Mutating a nanobody against a bacterial NusG-like protein

The starting design is a nanobody (VHH) with this sequence: QVQLQESGGGLVQPGGSLRLSCAASGTNFRVYVTGWYRQAPGKERELVASITKRGRTNYAESVEGRFTISRDNVKNTLYLQMNSLKPEDTAMYYCRDVQYNSWGQGTQVTVSS

Its target is a bacterial NusG-like N-terminal domain-containing protein: MSEQVHGTAAFAWYALRTKHQHEKSVTNVLAEKGFEVLCPTYAEVHRWKDRKKEVTLPLFPGYLFFANGLERKVDLLSTPGVCAIVSFGNTPALVPQSEIEAIQLAMLSSRVMGPHPFLKEGDRVRLRSGPLAGIEGILQKRKDGYRLVLSIELLGRSVAVEVEQSDIHRGLN

Predicted complex (target, then binder):
């Protein structure tokens, strides 16, 4: 897929630390309060007796993200299950829009994805085609294909998404 | 519960156009990053187009230049304008948001020569 950007209005993204296993409930409550929140998830297929069951799990346990809303900081922090706004000292720390959008597009892609140990260095590429076109990450070659590792640097957390060789056109422009 | 309802499909001749709509209903639903998918008989479901809340779009190579995704944040509605339709565009079309893993009934698009 080709990437286009229209009418850019900058969103300031931040991370919110939550109690473990409260990510979904906090997300729901904040959304009801009108906050713009994102709790990234992935699916695992678990065997349950004679059938398969798909279970949805948080990609970043103990965290969720929100866009804007610092003027309502007290309302945010008073929400049950919210522990803190991730900050440098007293200043809420920004999460780059590009990192958030990469996770969102990976979630839409229907590609297999899951948590990955934090990875800062490696073969950094920008995908040129396919459902993840325009996303940057660290490419890993495996026996059975390729993975793109996407990171939220602020949190020291990464996810891996399976990609096709056809997605990986190096930009020799 | 949040529900996404697709509409606007139908039968059209090659070269024709259709506009699909995806309406979101339910309490406190917000559409952040959404996409249109399609599934032809015997094939895997594929992402056709996506759009972020800010309007950043991505398209499958097979539809680039012919399809346009858009959103109306006031009406909480996602649109897919499909022009220059080809028989290979025949499929069931679905919409989805990043926060939701369920699929609705979809809307059938049939391009018949």
């Amino acid at each position: 897929m080709s990437e286009q950007v229209h009418g850019t209005a900058a969103f300031a993204w931040y991370a919110l630390r939550t109690k473990h296993q409260h990510e979904k409930s906090v997300t729901n409550v904040l959304a009801e309060k009108g906050f713009e929140v994102l709790c990234p998830t992935y699916a695992e297929v678990h065997r349950w007796k004679d059938r398969k069951k798909e279970v949805t799990l948080p990609l970043f346990p103990g965290y969720l993200f929100f866009a804007n809303g610092l003027e309502r900081k007290v309302d945010l922090l008073s929400t049950p299950g919210v522990c803190a706004i991730v900050s440098f000292g007293n200043t809420p720390a920004l999460v780059p829009q590009s990192e958030i959008e990469a996770i969102q597009l990976a979630m839409l892609s229907s590609r297999v994805m899951g948590p990955h140990p934090f990875l800062k260095e490696g073969d950094r590429v920008r995908l040129r085609s396919g459902p993840l076109a325009g996303i940057e990450g660290i490419l890993q070659k495996r026996k059975d294909g390729y993975r793109l590792v996407l990171s939220i640097e602020l949190l020291g957390r990464s996810v891996a998404v399976e990609v096709e060789q056809s997605d990986i056109h190096r930009g020799l422009n | 519960q949040v529900q996404l309802q697709e509409s606007g499909g139908g039968l059209v001749q090659p070269g024709g156009s259709l506009r699909l709509s995806c309406a979101a209903s339910g309490t406190n639903f917000r559409v952040y990053v959404t996409g249109w998918y399609r599934q032809a008989p015997g094939k895997e479901r594929e992402l056709v187009a996506s759009i972020t809340k800010r309007g950043r779009t991505n398209y499958a190579e097979s539809v680039e230049g012919r399809f346009t995704i858009s959103r109306d944040n006031v009406k909480n509605t996602l649109y897919l304008q499909m022009n220059s339709l080809k028989p290979e565009d025949t499929a069931m079309y679905y919409c989805r948001d990043v926060q939701y893993n369920s699929w609705g009934q979809g809307t059938q698009v049939t391009v018949s020569s």

Every structure and every verdict on binding here comes from computation, not experiment. Residues are numbered sequentially along each chain, not by an antibody scheme.

The binder gathers V33, L47, S50 and V98 around target L108, a helix residue whose backbone hydrogen-bonds to binder Y37. In CDR1, N28, R30 and Y32 rest against target E32, G34 and E36. In CDR2, K53 forms a salt bridge with target E36, R56 pairs with target E3 and E101, and T57 and Y59 make backbone hydrogen bonds to the target's N-terminal tail. This design is the first baseline.

1. Problem: What happens when the binder takes Y32N and R96I? Solution: The design ranks lower and has no reliable pose. Asparagine removes the aromatic ring that lies against target E36, while isoleucine replaces a CDR3 arginine that only grazes target M107 and L108. Either mutation could be responsible.

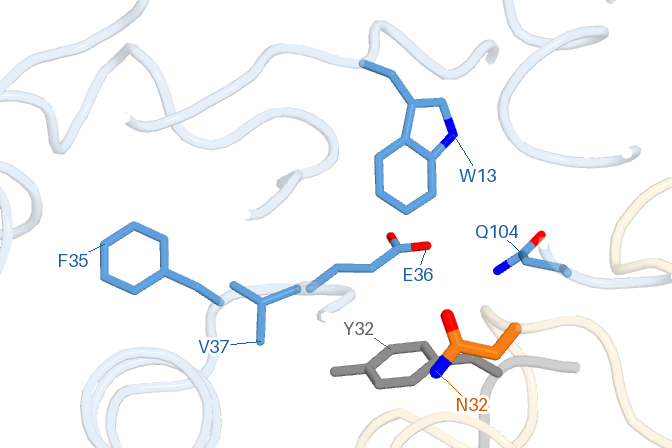
Binder Y32N near target W13, E36 and V37, with the old side chain gray, the new one orange and target residues blue. The close-ups each come from a single predicted structure, whose polar contacts are dashed; the description keeps to bonds found in a majority of the models.

2. Problem: How do S50E and R54H, both in CDR2, fare? Solution: They rank far lower, with no dependable placement. Binder S50 lies against target L108, plausibly a poor neighbor for a charge, and binder R54 gives up a long side chain that meets target F11 and Q97.

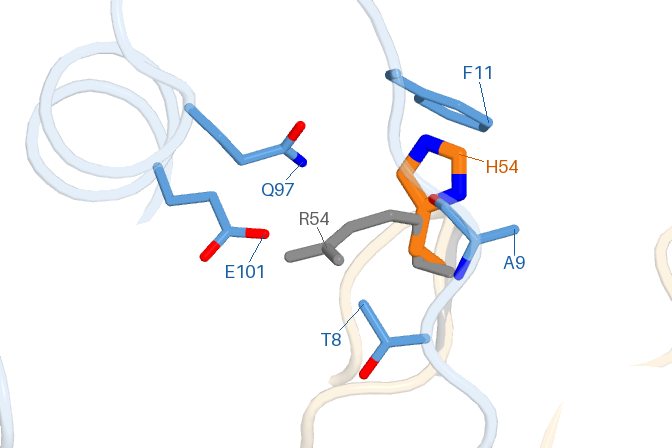
Binder R54H, overlaid on the earlier pose, near target F11 and Q97.

3. Problem: What about G35L with Y59R? Solution: The pair underperforms badly in silico, leaving the pose uncertain. Binder G35 sits just within reach of target L108 and may lack room for leucine. Binder Y59 bonds to target S2 through its backbone, so that contact says little about arginine's effect.

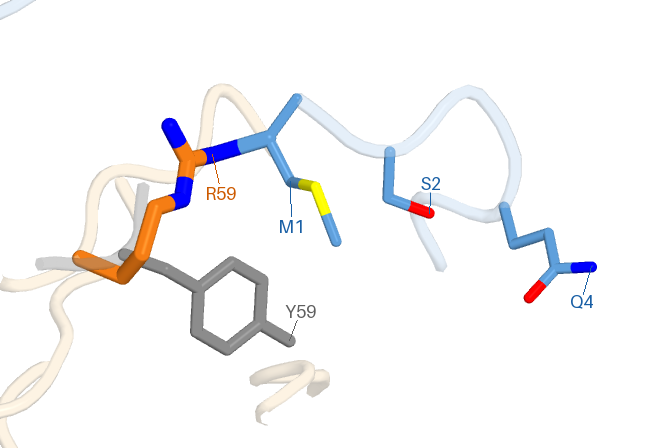
Binder Y59R beside target M1, S2 and Q4.

4. Problem: Where do Y32F and N58S place the design? Solution: It ranks about level, and the baseline stays. Phenylalanine keeps the contact with target E36 and adds V37, suggesting that the tyrosine hydroxyl is dispensable here. Binder position 58 loses only glancing contacts.

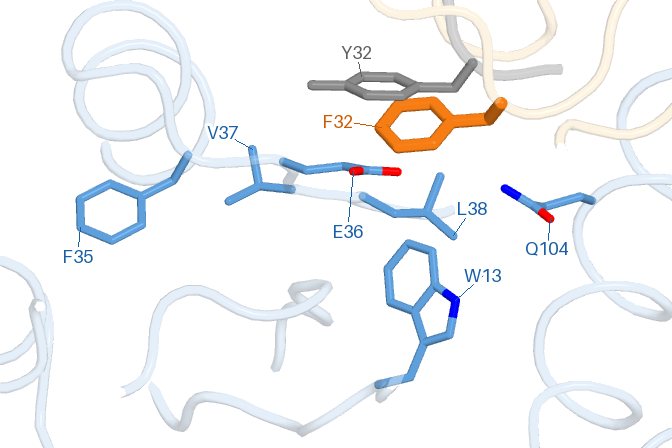
Binder Y32F beside target E36, V37 and L38.

5. Problem: What follows from T34N, R56T and N101E, one in each CDR? Solution: The ranking hardly moves, so none is kept. Binder R56's salt bridges to target E3 and E101 vanish, while binder positions 34 and 101 remain peripheral. In the shifted pose, binder Y32 leaves target E36, but binder T52 meets target E101, perhaps compensating.

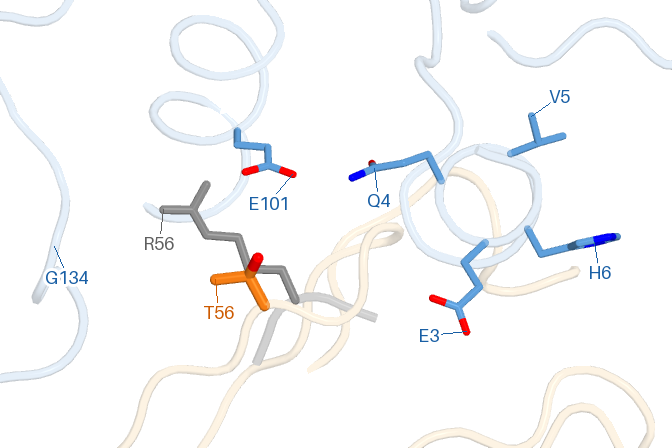
Binder R56T near target E3, V5 and E101.

6. Problem: How does G35L do alongside S50V? Solution: This design ranks far lower and yields no trustworthy pose. Both mutations add hydrophobic bulk next to target L108. That seems a natural match for leucine, but the original glycine and serine may leave space that it needs.

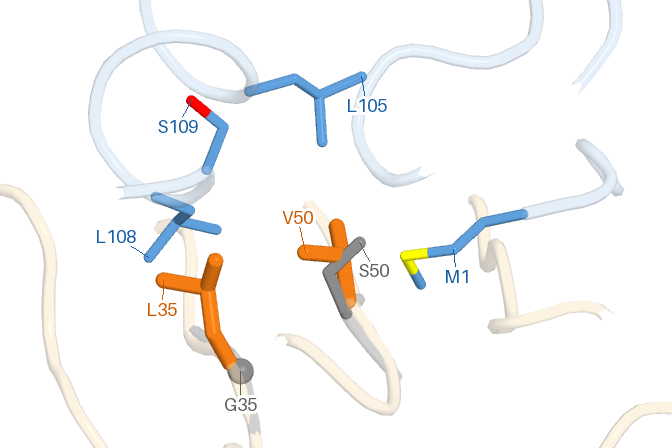
Binder S50V and G35L, overlaid on the earlier pose, near target L105 and L108.

7. Problem: What do Y59E and V98F do? Solution: They are expected to reduce affinity sharply, and no clear binding mode emerges. Binder V98 in CDR3 fits against target M107 and L108, where a phenyl ring may be too large. The new charge near the target's tail could also contribute.

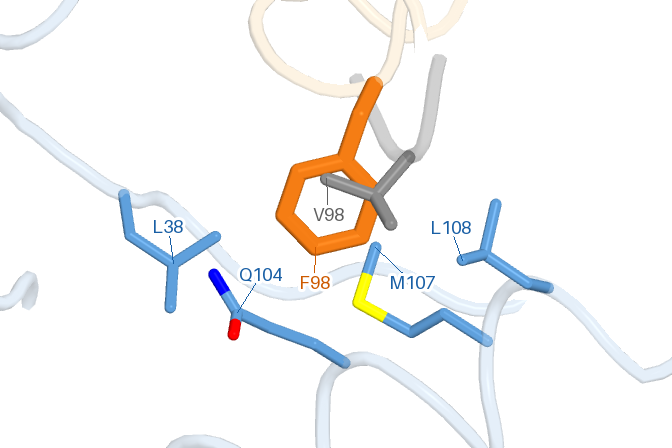
Binder V98F among target L38, M107 and L108.

8. Problem: How does the trio V33F, S50M and D97Y compare? Solution: It ranks far below the baseline and cannot be placed with confidence. Binder V33 contacts target Q104 and L108, and binder S50 also meets L108, so enlarging both may crowd the helix. Binder D97 has no stable contact to lose.

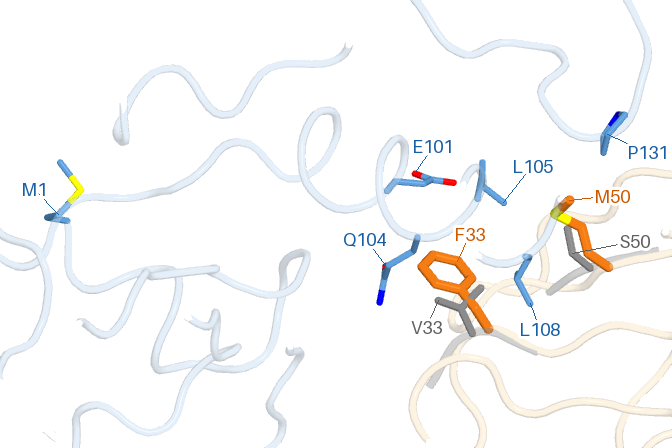
Binder V33F and S50M facing target Q104, L105 and L108.

9. Problem: What comes of T34Q and K53R? Solution: The design ranks far higher and becomes the baseline. Binder R53 retains the salt bridge to target E36 and adds contact with F11, an aromatic partner suited to arginine's flat guanidinium group. Binder Q34 only brushes target L108. The pose shifts, bringing binder F29 onto target E32 and binder T52 onto target E101 and L105, while binder V33 and L47 leave target L108. Neither mutation can take sole credit.

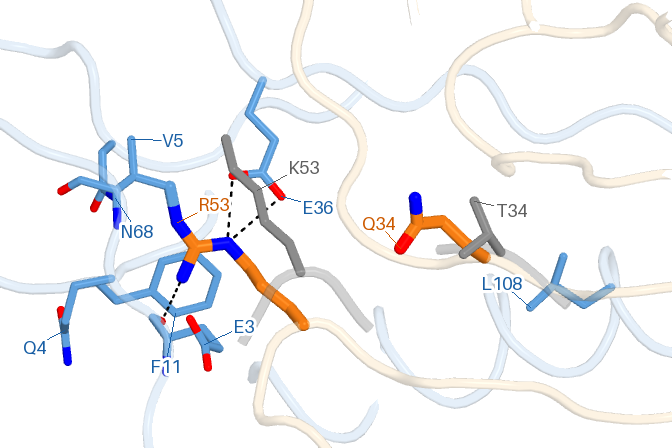
Binder K53R and T34Q with target F11, E36 and L108.

10. Problem: Where do T52S, V98G and N101R lead? Solution: They underperform heavily in silico. Serine at binder position 52 keeps target E101 but loses L105. Glycine surrenders valine's packing against target L38, Q104 and L108, and the arginine makes only faint contact. The binder shifts and its R53 salt bridge breaks. Lost hydrophobic packing is a plausible cause.

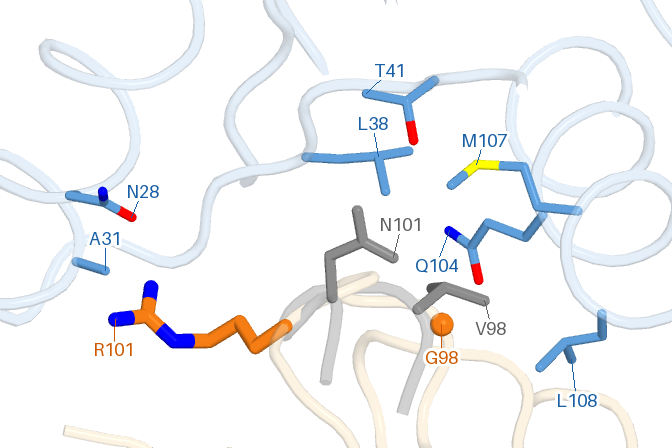
Binder V98G and N101R near target L38, T41 and L108.

11. Problem: What is the effect of N28L and Y32N in CDR1? Solution: The design ranks lower. Leucine cannot reproduce binder N28's hydrogen bond to the backbone of target E32, and binder N32 loses the tyrosine's contact with target E36. Binder F29 also leaves target E32 as the pose moves, suggesting a looser hold for this loop.

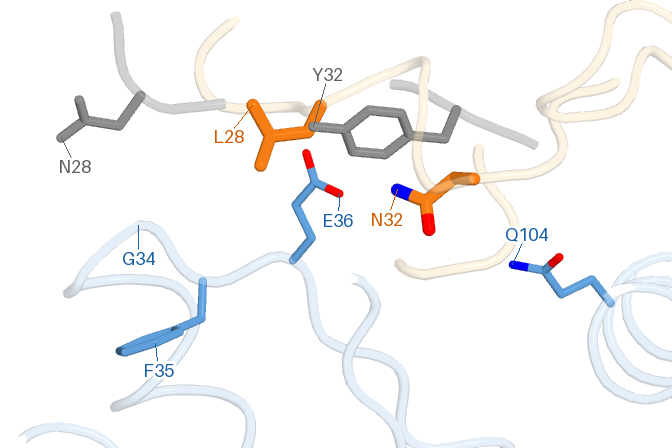
Binder N28L and Y32N near target F35 and E36, with the old binder overlaid on the new pose.

12. Problem: How do S50M, R53H and V98L perform together? Solution: They are expected to reduce affinity substantially. Binder M50 gains packing against target L105 and L108, and binder L98 lies along the same helix. Histidine, however, keeps target F11 while losing the E36 salt bridge, as befits a shorter, mostly neutral side chain. That loss or the added bulk may outweigh the new contacts.

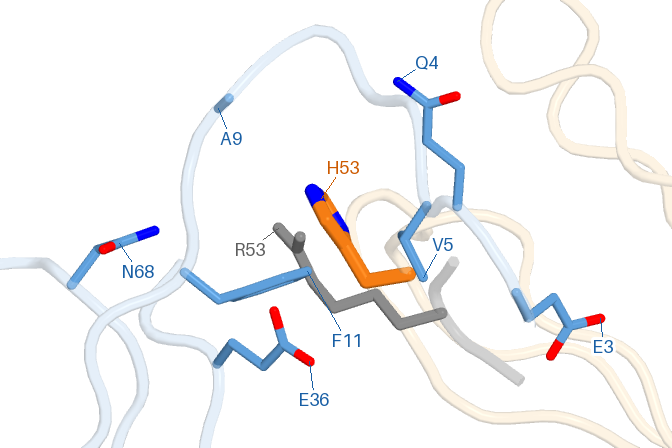
Binder R53H beside target F11 and E36.

13. Problem: What if three arginines change through R30A, R53G and R54S? Solution: The design outperforms the baseline in silico and replaces it. Salt bridges to target E36 and E101 disappear, but the backbones of binder G53 and S54, plus the serine hydroxyl, now hydrogen-bond to target E101. Binder A30 gains contact with target F11, and binder V31 settles against target F11, W13 and E36. Smaller side chains probably permit this new seating.

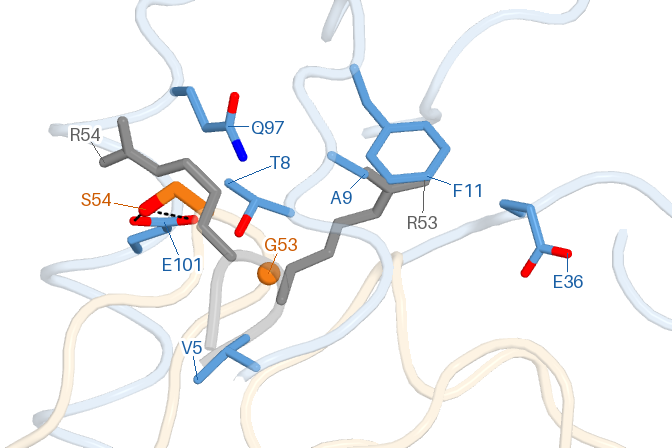
Binder R53G and R54S near target F11, E36 and E101.

14. Problem: How do Q34H, G53Q and N58T turn out? Solution: They rank far lower. Binder Q53 keeps its backbone bond to target E101, and binder H34 stays marginal. Binder T58 trades a hydrogen bond to the backbone of target P131 for packing, and a shift separates binder Y32 from target V37. These modest changes do not fully explain the drop.

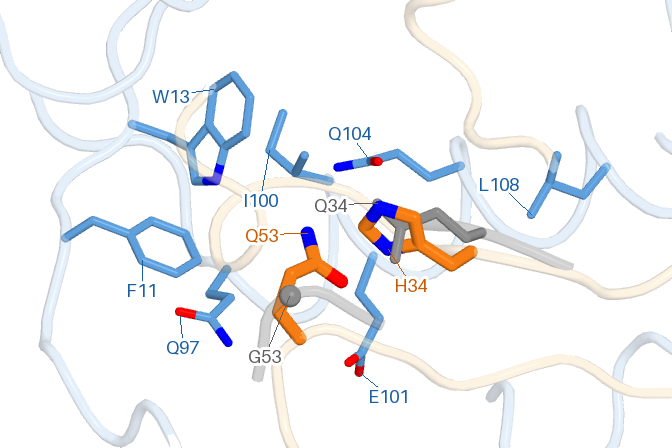
Binder G53Q and Q34H with target E101, Q104 and L108.

15. Problem: What results from V33A with N101E? Solution: The pair is expected to enhance affinity and is carried forward. Alanine gives up target L105 and L108 but keeps its packing and backbone bond with target Q104. Binder E101 hydrogen-bonds to target T41 and rests on target T56. The adjusted pose adds hydrogen bonds from binder N28 to target E36 and from binder R96 to the backbone of target M107. N101E also appears in design 5, which ranks level, so any benefit may depend on context.

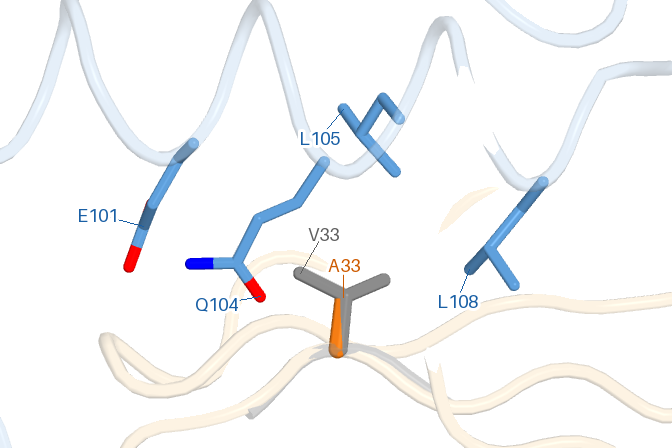
Binder V33A facing target Q104, L105 and L108.

16. Problem: What do V31Y and R56S bring? Solution: The design ranks about the same, and the baseline stands. Tyrosine retains valine's contacts with target F11, E36 and A67 but not W13, and binder N28 loses its bond to target E36. Binder position 56 sheds only slight contacts.

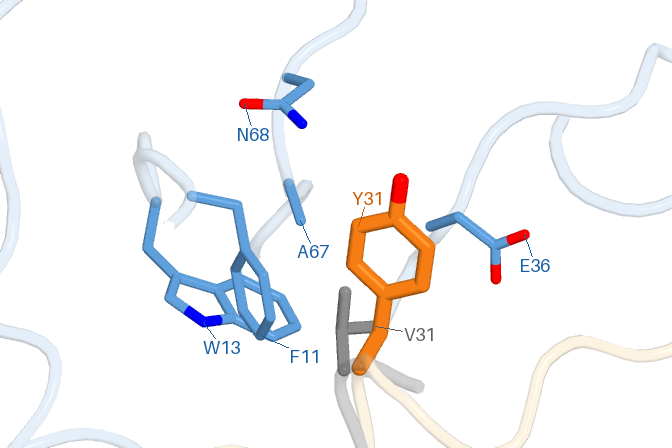
Binder V31Y among target F11, W13, E36 and A67.

The best overall is design 15, which ranks far higher than the start and differs from it by R30A, V33A, T34Q, K53G, R54S and N101E.

Its sequence is: QVQLQESGGGLVQPGGSLRLSCAASGTNFAVYAQGWYRQAPGKERELVASITGSGRTNYAESVEGRFTISRDNVKNTLYLQMNSLKPEDTAMYYCRDVQYESWGQGTQVTVSS

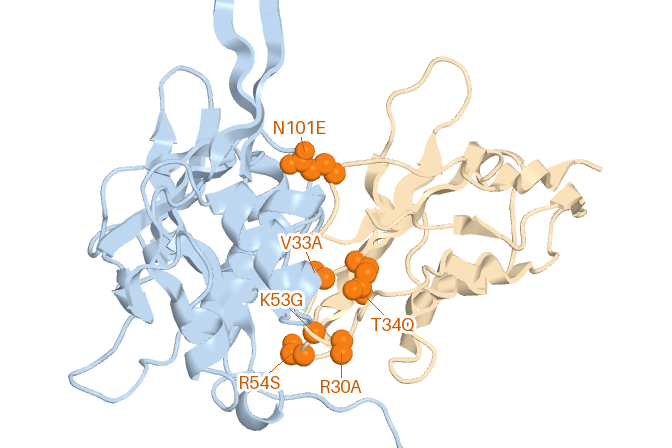
The final complex, with the target pale blue, the binder pale orange and side chains that differ from the start as orange spheres.

The predictions favor a binder that holds both the target helix spanning E101 to L108 and the surface around target W13 and E36 to L38. On that surface, binder V31 supplies hydrophobic packing, position 32 suits an aromatic ring, and N28 adds a hydrogen bond. Along the helix, they favor small residues at binder positions 33 and 53, hydroxyl-bearing T52 and S54 for target E101, and a compact hydrophobe such as V98 for target M107 and L108. Binder Y37 and R96 bond to the helix backbone, while glutamate at binder position 101 reaches target T41.

The predictions disfavor designs that enlarge binder G35 or S50, put asparagine at position 32, or move V98 to glycine, leucine or phenylalanine, although each of these is tested only with other mutations. Overall, close fit and well-placed hydrogen bonds appear to count for more than extra bulk or salt bridges.